The target is an SRPBCC family protein from Gammaproteobacteria: MTQRLQICETLPLPIDVAFARLADHQRLGAALGVPVKRTRDGEGDVNGLGSVRTIGFRPLEVDETITRFDPPSRIDYRISRGSPLRDHRASIIFSANGNATEVTWNIEFDTTPRLLGPVVNRALGLGLRHALRKIGRSA

We start from this antibody Fv, numbered sequentially along each chain: VH: EVQLQQSGPELVKPGASVKMSCKASGYSFTDSFTHWNKQSHGKSLEWIGYILPDYLLEGYNHKFKGKATLTVDKSSSTAYMDVRTLTSEDSAVYYCGRTVSGNKKYWGQGTTLTVSS VL: DVLMTQTPLSLPVSLGDQASISCRSSQTLRSYNVKRFAEWYLQKPGQSPKLLIYKNSNRASGVPDRFSGSGSGTDFTLKISRVEAEDLGVYYCFQFLGRGGTFGGGTKLEIK

The two are predicted to dock like this:
Amino acid sequence: MTQRLQICETLPLPIDVAFARLADHQRLGAALGVPVKRTRDGEGDVNGLGSVRTIGFRPLEVDETITRFDPPSRIDYRISRGSPLRDHRASIIFSANGNATEVTWNIEFDTTPRLLGPVVNRALGLGLRHALRKIGRSA
Amino acid sequence: EVQLQQSGPELVKPGASVKMSCKASGYSFTDSFTHWNKQSHGKSLEWIGYILPDYLLEGYNHKFKGKATLTVDKSSSTAYMDVRTLTSEDSAVYYCGRTVSGNKKYWGQGTTLTVSS
Amino acid sequence: DVLMTQTPLSLPVSLGDQASISCRSSQTLRSYNVKRFAEWYLQKPGQSPKLLIYKNSNRASGVPDRFSGSGSGTDFTLKISRVEAEDLGVYYCFQFLGRGGTFGGGTKLEIK
Repeated sequence: MTQRLQICETLPLPIDVAFARLADHQRLGAALGVPVKRTRDGEGDVNGLGSVRTIGFRPLEVDETITRFDPPSRIDYRISRGSPLRDHRASIIFSANGNATEVTWNIEFDTTPRLLGPVVNRALGLGLRHALRKIGRSA
Repeated sequence: EVQLQQSGPELVKPGASVKMSCKASGYSFTDSFTHWNKQSHGKSLEWIGYILPDYLLEGYNHKFKGKATLTVDKSSSTAYMDVRTLTSEDSAVYYCGRTVSGNKKYWGQGTTLTVSS
Repeated sequence: DVLMTQTPLSLPVSLGDQASISCRSSQTLRSYNVKRFAEWYLQKPGQSPKLLIYKNSNRASGVPDRFSGSGSGTDFTLKISRVEAEDLGVYYCFQFLGRGGTFGGGTKLEIK
């Protein structure tokens, strides 16, 4: 069964700032508390379209590739190597709300075995929500 | 060593379609962008679009939506561009290009397209 | 749509002169961390374009140090400190922003 996760948080940041923080692969890794390295630069923007972030340590590394990069409103990505999840895809959507930003983070994936899906879904939801709140509070 | 070899010159009639190729060697084809560019005689370069083979992701300059279609054949490491409903304004040299290692850009030799009645 | 406005369109020089070419992007970016990068290409007659400068100021491999690039915001500049005969041709700026790329109109560097 495909897992679907949606996280909605309001960040007390202008949209361009919120976008820039979530686009920065290393800043996102720091907010999640995991090692992240940009292993391929994107087209035009180093964190942009086609950029790759490598998450974790060998031999348990996962690559995520940016597949859509529409400043200031949208980032799409998916797992491209080291696949603990199957058919993973994600989008981060930014909407201005005055001087704040509403962030909607959508993630879809499958797991093998299927019973792990709900557990991974809950862990991701908690971790990503905490990371968003950290990103919204810091300079 | 990175090489991009484009198909040979084309002479076609108005209203026809043409499909030109760009064969890649010396790098990973599937996780590199292929860009296509047009240059009419004596004029500036125009960016047409990109394709990223692993995800079959493509993007187009608005001027070329519906006019150009980008595809790939991963097994032969070849990118293709199909240009339809040809007019004399489509006469140009068409270049494929790729970004390797973030800071190196390679261009094919160009394919000359002549549309003549 | 993003425009890259390149000036001048023609730049007549004597060998040994300093040359300066400007490019302006119409895209307004107000991001704190979304960086703008321009690339510069030289196209000699009958040849494919060749990369000179990437990420505003980095020279590509094999490019002489008489070429330098700079830029900030929407404005980008290519300078040649001493023009040599091999530098003659058409120069293009280029920018890829998010979903698409745009070339400048070109600058022909030619002998007076």

Nobody has measured binding here; every structure and outcome is a computer prediction.

## Variant 1

Should we adopt heavy Y50→F/L57→I with light V34→S/F96→H, the target is predicted to be held about as tightly as before. Heavy F50 keeps target L49 and adds E43, while heavy I57 keeps target T67 and adds L49. Light S34, like the valine, only grazes the surface. Light H96 gives up the phenylalanine's packing against target E43, G44 and L49. The pose shifts, and heavy D31 loses its salt bridge to target R40. Gains and losses seem to cancel, so the starting design remains our baseline.

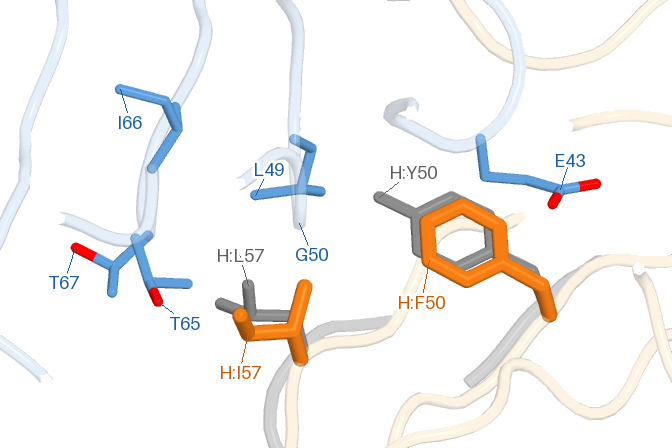
Heavy L57→I/Y50→F, with the old binder laid onto the new pose, showing old side chains in gray, new ones in orange, and target E43, L49, G50 and T67 among the residues in blue. Dashes in these pictures mark polar contacts in a single prediction; some don't hold up in repeat predictions, and the text doesn't count them.

## Variant 2

According to the prediction, heavy Y55→F with light R36→T binds better than the baseline. Heavy Y55 lies against target T65 and R78; without its hydroxyl, the ring also reaches T67 and S80. It may settle more easily on these strands with no polar tip to accommodate. Light 36 has no stable contact either way, but neighboring light F37 gains target D45, so both swaps could contribute. We carry both forward.

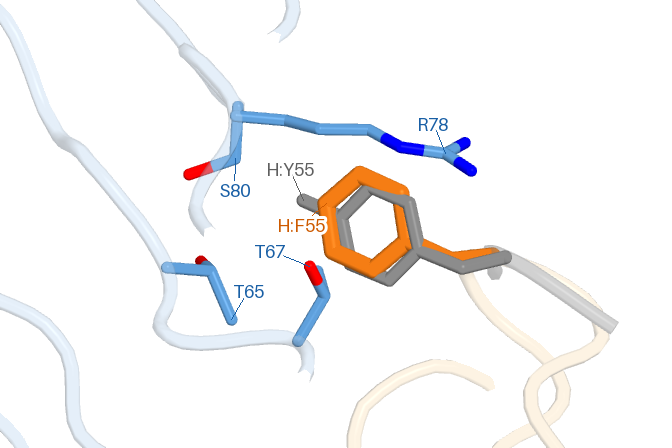
Heavy Y55→F beside target T65, T67, R78 and S80.

## Variant 3

Next comes heavy L57→I with light V34→G; relative to the baseline, predicted binding deteriorates. Isoleucine meets target T67 just as leucine does. Glycine, however, has no side chain to replace the valine's contact with target A20, and it may loosen the loop. The pose moves and light Y32 takes over that contact, apparently without making up the loss.

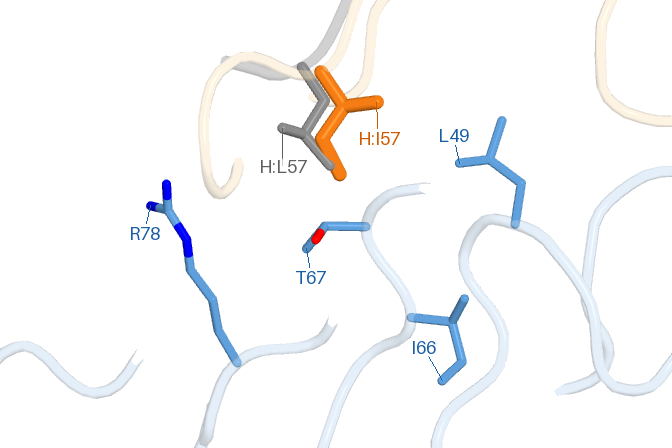
Heavy L57→I among target L49, I66, T67 and R78.

## Variant 4

For heavy F33→T with light S31→G, computed binding is essentially unaltered. Heavy F33 covers target E43, L49 and G50, whereas threonine reaches only E43. Light G31 merely brushes target D16, where the serine rests. As the pose shifts, light Y32 gains target F19 and A20 and a hydrogen bond to D45, which may compensate. The baseline stays.

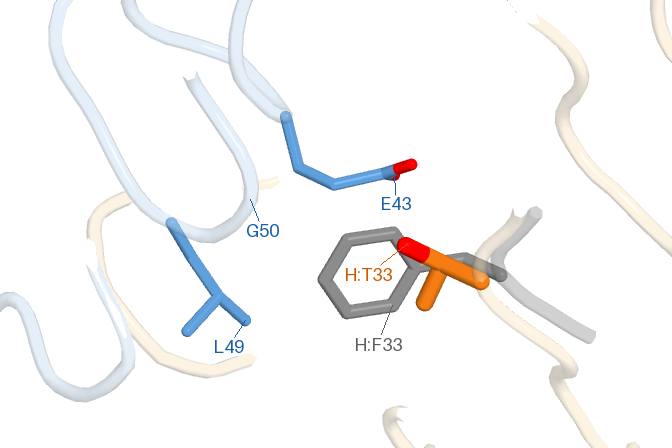
Heavy F33→T facing target E43, L49 and G50.

## Variant 5

For heavy D31→T/L57→F, we'd expect binding to be far weaker than the baseline's. Heavy T31 keeps the backbone hydrogen bond to target R40, but a neutral side chain cannot keep the salt bridge. Heavy F57 touches target L49 as well as T67. The lost charge pair is a plausible cause, though the bulkier ring may also fit poorly.

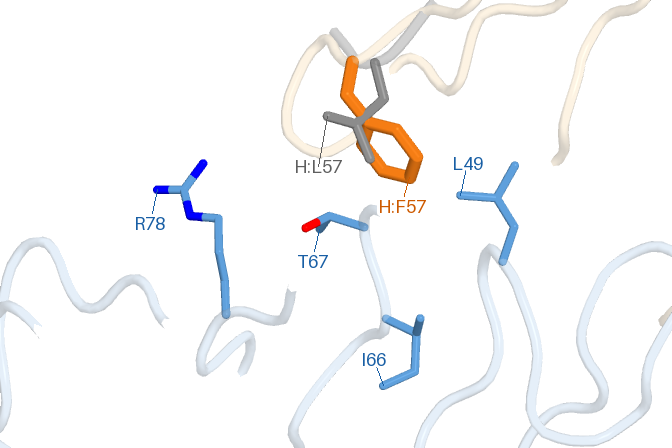
Heavy L57→F with target L49, I66, T67 and R78.

## Variant 6

Should we take heavy F55→Y/K105→S, the target is expected to be held more weakly. The restored tyrosine keeps target T65 and S80 and makes a backbone hydrogen bond with R78, but loses packing against T67 and R78. Heavy S105 drops the lysine's glancing contact with target E43, removing a positive charge near an acidic loop. The salt bridge from light K55 to target D41 goes too. Either swap could be responsible.

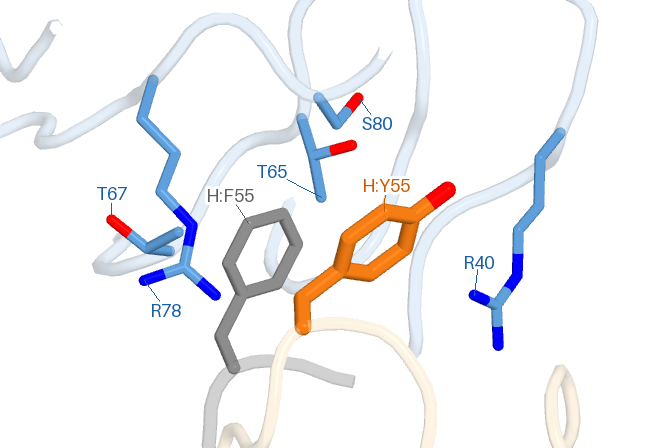
Heavy F55→Y near target R40, T65, T67, R78 and S80.

## Variant 7

The prediction has heavy F55→Y with light F96→M binding worse than the baseline. Again, tyrosine covers only target T65 and S80. Light M96 keeps target G44 but lets go of E43 and L49, suggesting that a flexible chain covers this loop less well than a flat ring. The pose shifts, and a new salt bridge from heavy D54 to target R40 does not rescue it.

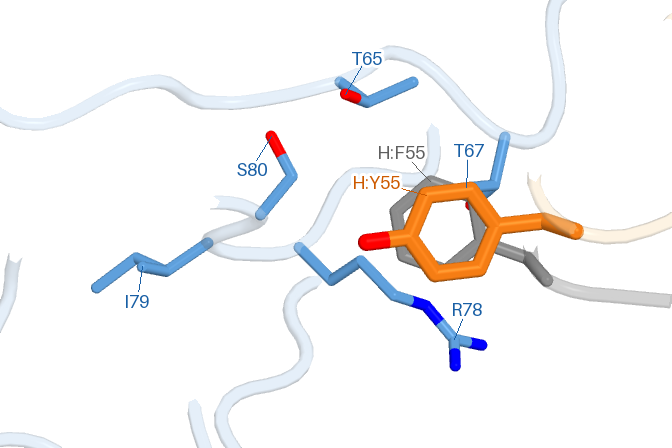
Heavy F55→Y against target T65, T67, R78, I79 and S80.

## Variant 8

Now take heavy F55→E with light V34→N; modelled binding stays about level with the baseline. Glutamate trades the ring's broad coverage for a hydrogen bond to target T65 and a salt bridge to R78, so this patch seems to accept a polar partner too. Light N34 loses target A20, and the shifted pose breaks the bridge from light K55 to target D41. We keep neither swap.

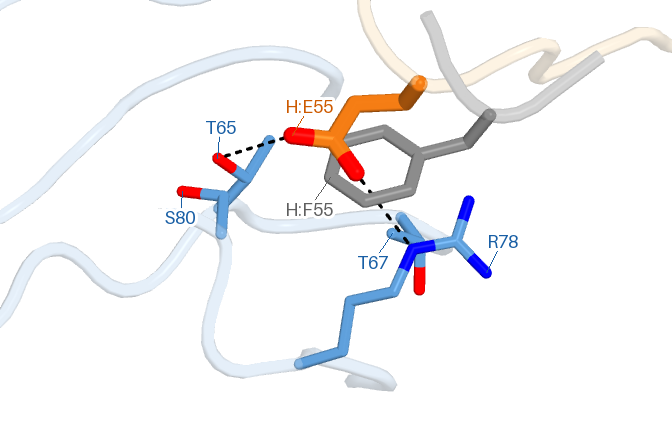
Heavy F55→E alongside target T65, T67, R78 and S80.

## Variant 9

With heavy D31→E/F33→L and light L29→F/F96→A, computed binding is far weaker. In the baseline, heavy D31 pairs with target R40, light L29 touches target P71, and both phenylalanines lie against target E43 and L49. The variant yields no reliable pose, so we cannot read its contacts. Stripping two rings from the same patch may simply remove too much.

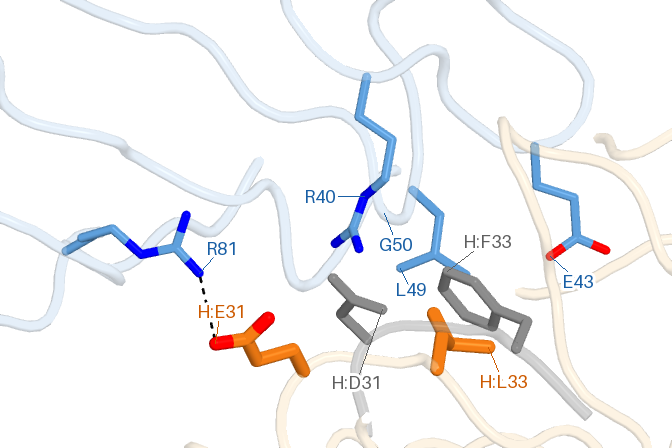
Heavy F33→L/D31→E with target R40, E43, L49, G50 and R81.

## Variant 10

For heavy F33→W with light Y32→H, we'd expect weaker binding than the baseline's. Tryptophan touches the same target residues as phenylalanine, E43, L49 and G50, so its extra bulk finds no new partner. Light H32 loses only a faint contact with target D16. These small differences don't explain the decline.

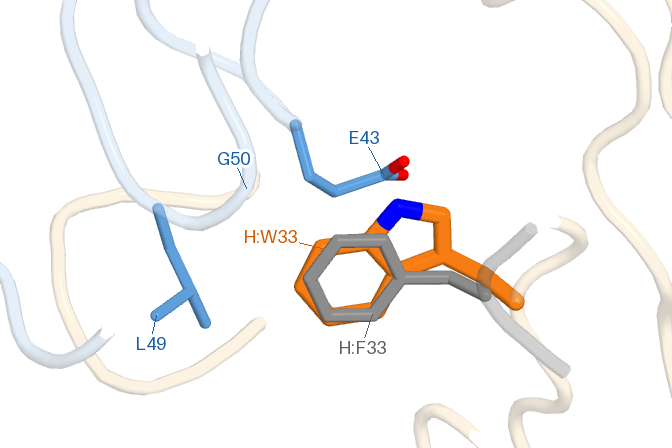
Heavy F33→W beside target E43, L49 and G50.

## Variant 11

Should we adopt heavy F33→T with light S31→R/F96→K/R99→I, the predicted hold on the target is much weaker. No trustworthy pose emerges, but we can see what is at stake. Light S31 normally touches target D16, and both phenylalanines cover target E43 and L49. Light R99 forms a salt bridge with target D70, which isoleucine cannot do. Since heavy T33 is tolerated in variant 4, suspicion falls on the light swaps or on the combination.

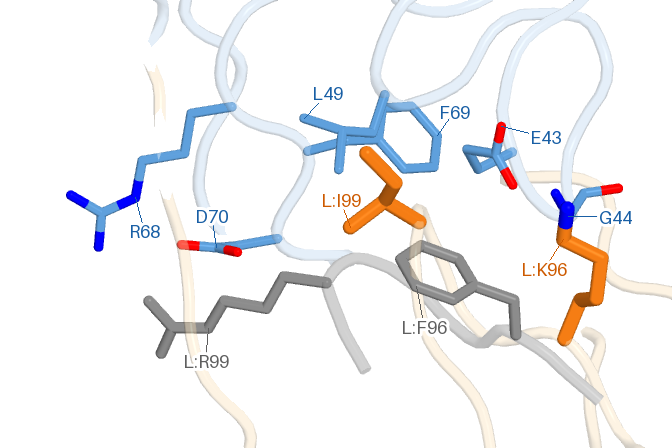
Light R99→I/F96→K, laid onto the earlier design's pose, near target E43, G44, L49, R68, F69 and D70.

## Variant 12

According to the prediction, heavy F33→T/L56→G/S101→P with light N33→P binds better than the baseline. Heavy T33 again keeps only target E43, but now heavy L52 picks up target L49. Heavy D54 gains a salt bridge to target R40 and takes over target T65 from heavy F55. Light P33 settles against target A20, which the asparagine only skims.

Heavy 56 and 101 make no lasting contact before or after. Because glycine frees a backbone and proline restricts it, they may act through loop shape. We can't single out one swap, and all four enter the baseline.

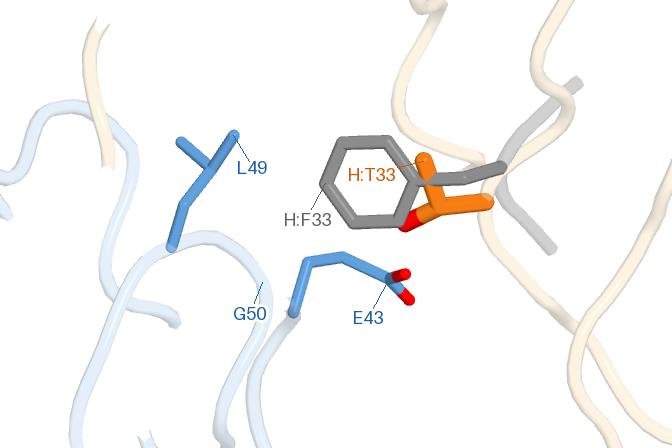
Heavy F33→T next to target E43, L49 and G50.

## Variant 13

We turn to heavy D31→W/D54→S; relative to the baseline, predicted binding deteriorates sharply. Heavy D31 now only grazes target R40, and tryptophan adds packing against R40 and S80. But heavy S54 loses both the salt bridge to target R40 and the hydrogen bond to T65. With both aspartates gone, the likely lesson is that extra surface cannot replace a negative charge beside this arginine.

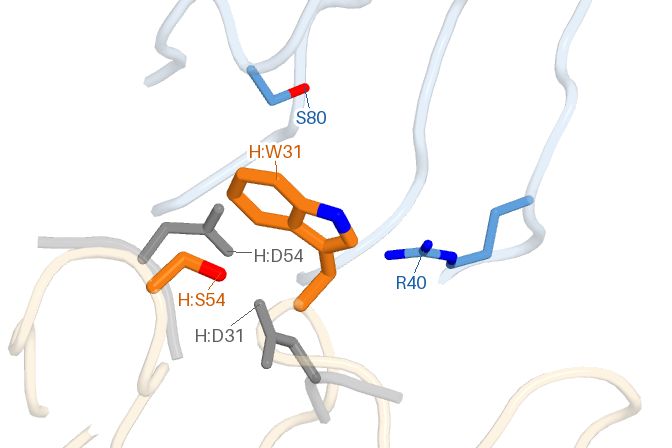
Heavy D31→W/D54→S near target R40 and S80, with the old binder laid onto the new pose.

## Variant 14

For light R30→V/F96→W, computed binding is about unchanged. Valine gives up the arginine's contacts with target P71 and P72. Tryptophan preserves the packing against target E43, G44 and L49 and adds a hydrogen bond to the E43 backbone, while heavy T33 loses touch with that residue. A larger ring seems acceptable here, but the baseline stands.

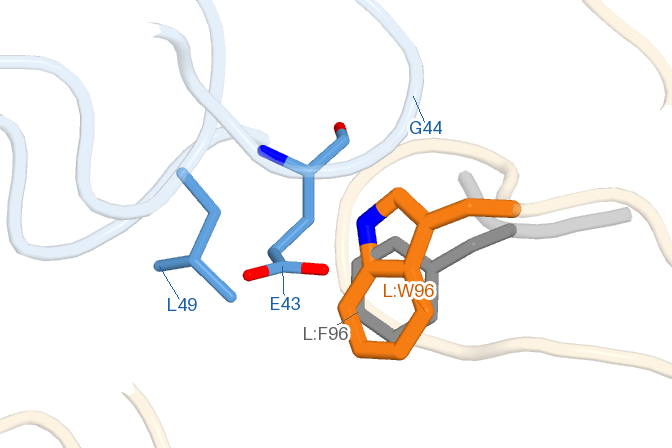
Light F96→W facing target E43, G44 and L49.

## Variant 15

For heavy L52→N with light F96→Y, we'd expect binding far weaker than the baseline's. Both original side chains lie against target L49, and light F96 also covers target E43 and G44. Each swap brings a polar group toward that leucine, where burial without a hydrogen bond partner could be costly. That remains a guess, because the variant cannot be placed with confidence.

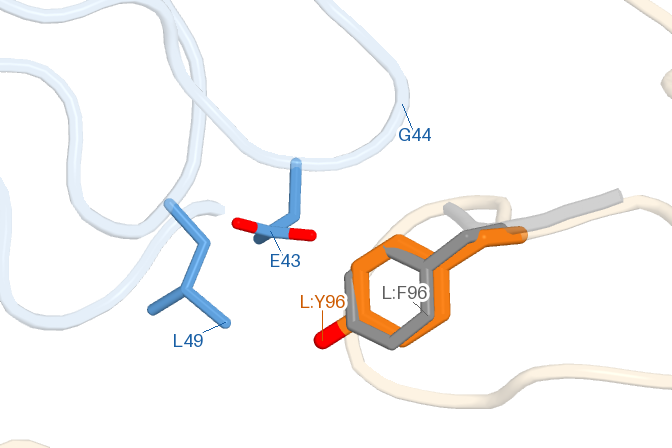
Light F96→Y, laid onto the earlier design's pose, with target E43, G44 and L49.

## Variant 16

Should we take heavy L52→I/L57→I with light R30→L/V34→G, the target is predicted to be held far more weakly. Heavy 52 leaves target L49 for T67, while heavy 57 keeps target T67 and R78. Light L30 loses target P71 and P72 and barely reaches D16, and light G34 loses target A20. New polar contacts to target E43 and D45 apparently fail to repay the lost packing.

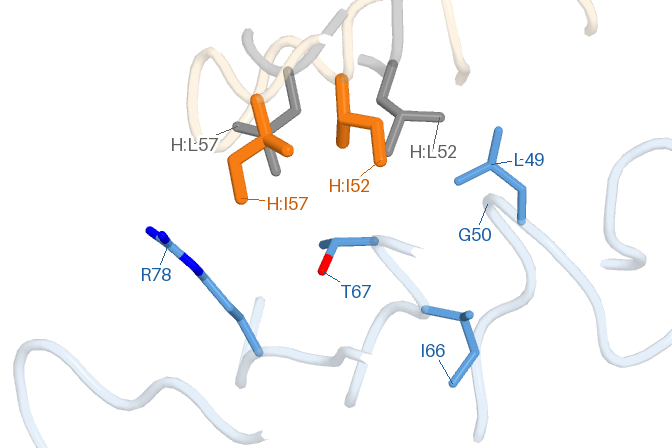
Heavy L52→I/L57→I among target L49, G50, I66, T67 and R78.

## Variant 17

Consider heavy N103→G with light P33→K; relative to the baseline, modelled binding improves. The swapped residues' own contacts don't explain it. Heavy 103 only skims target D41 either way, and light K33 trades the proline's packing on target A20 for faint contact with V17 and A20.

The gains lie elsewhere: heavy T99 hydrogen bonds to target E43, and heavy P101 meets target R40. Perhaps glycine lets the third heavy loop settle closer, and lysine may suit the acidic surroundings. We keep both.

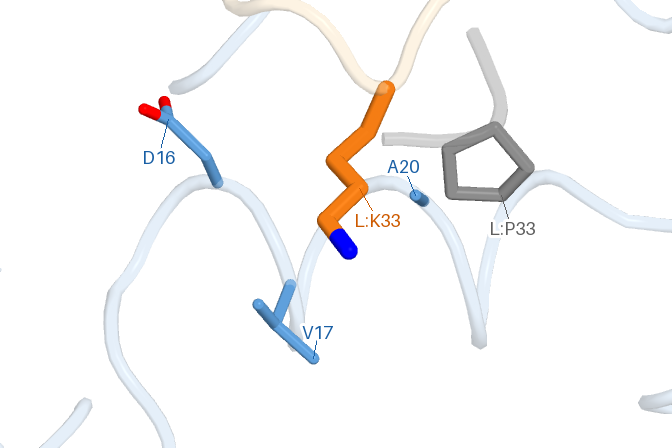
Light P33→K near target D16, V17 and A20.

## What this target wants

Variant 17 is our best design, predicted to bind far better than the start, with a confidently modelled interface. It carries heavy F33→T/Y55→F/L56→G/S101→P/N103→G and light N33→K/R36→T.

Here is its sequence: VH: EVQLQQSGPELVKPGASVKMSCKASGYSFTDSTTHWNKQSHGKSLEWIGYILPDFGLEGYNHKFKGKATLTVDKSSSTAYMDVRTLTSEDSAVYYCGRTVPGGKKYWGQGTTLTVSS VL: DVLMTQTPLSLPVSLGDQASISCRSSQTLRSYKVKTFAEWYLQKPGQSPKLLIYKNSNRASGVPDRFSGSGSGTDFTLKISRVEAEDLGVYYCFQFLGRGGTFGGGTKLEIK

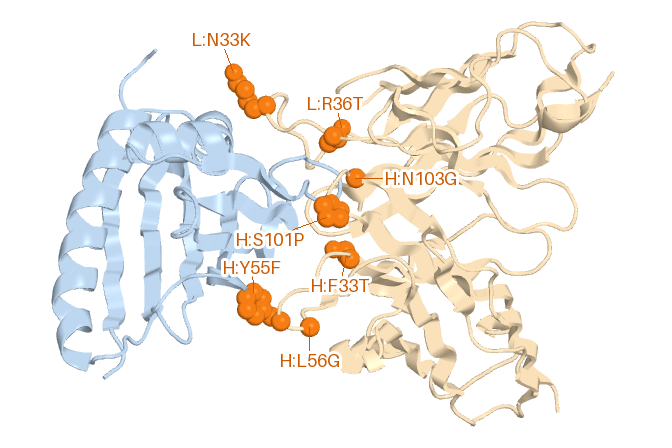
The whole final complex, with the target pale blue, the binder pale orange, and side chains that differ from the start as orange spheres.

The predictions favor polar partners along the target's stretch from R40 to D45. Heavy D54 pairs with target R40, light K55 pairs with target D41, and heavy H35 and T99 hydrogen bond to target E43. Heavy P101, light K35 and light F37 add backbone hydrogen bonds. Farther along, light R99 pairs with target D70. Keep the aspartates at heavy 31 and 54: every variant replacing heavy D31 fares far worse, though always alongside other swaps.

They also favor nonpolar cover for target L49, supplied by heavy Y50, heavy L52 and light F96. At light 96, phenylalanine is the safest choice. Tryptophan and histidine appear in ties, while methionine, alanine, lysine and even tyrosine appear in losses. Over the strands bearing target T67 and R78, they favor leucine at heavy 57 and phenylalanine rather than tyrosine at heavy 55, with glutamate a possible alternative there.

Heavy 33 can be as small as threonine, but avoid removing its ring together with that of light F96, and avoid glycine at light 34, whose valine ends up against target F19, D45 and F69. Because these swaps all come in groups, each preference is an inference. Together they point to a binder that pairs the target's charges, keeps its L49 covered, and has loops shaped to do both at once.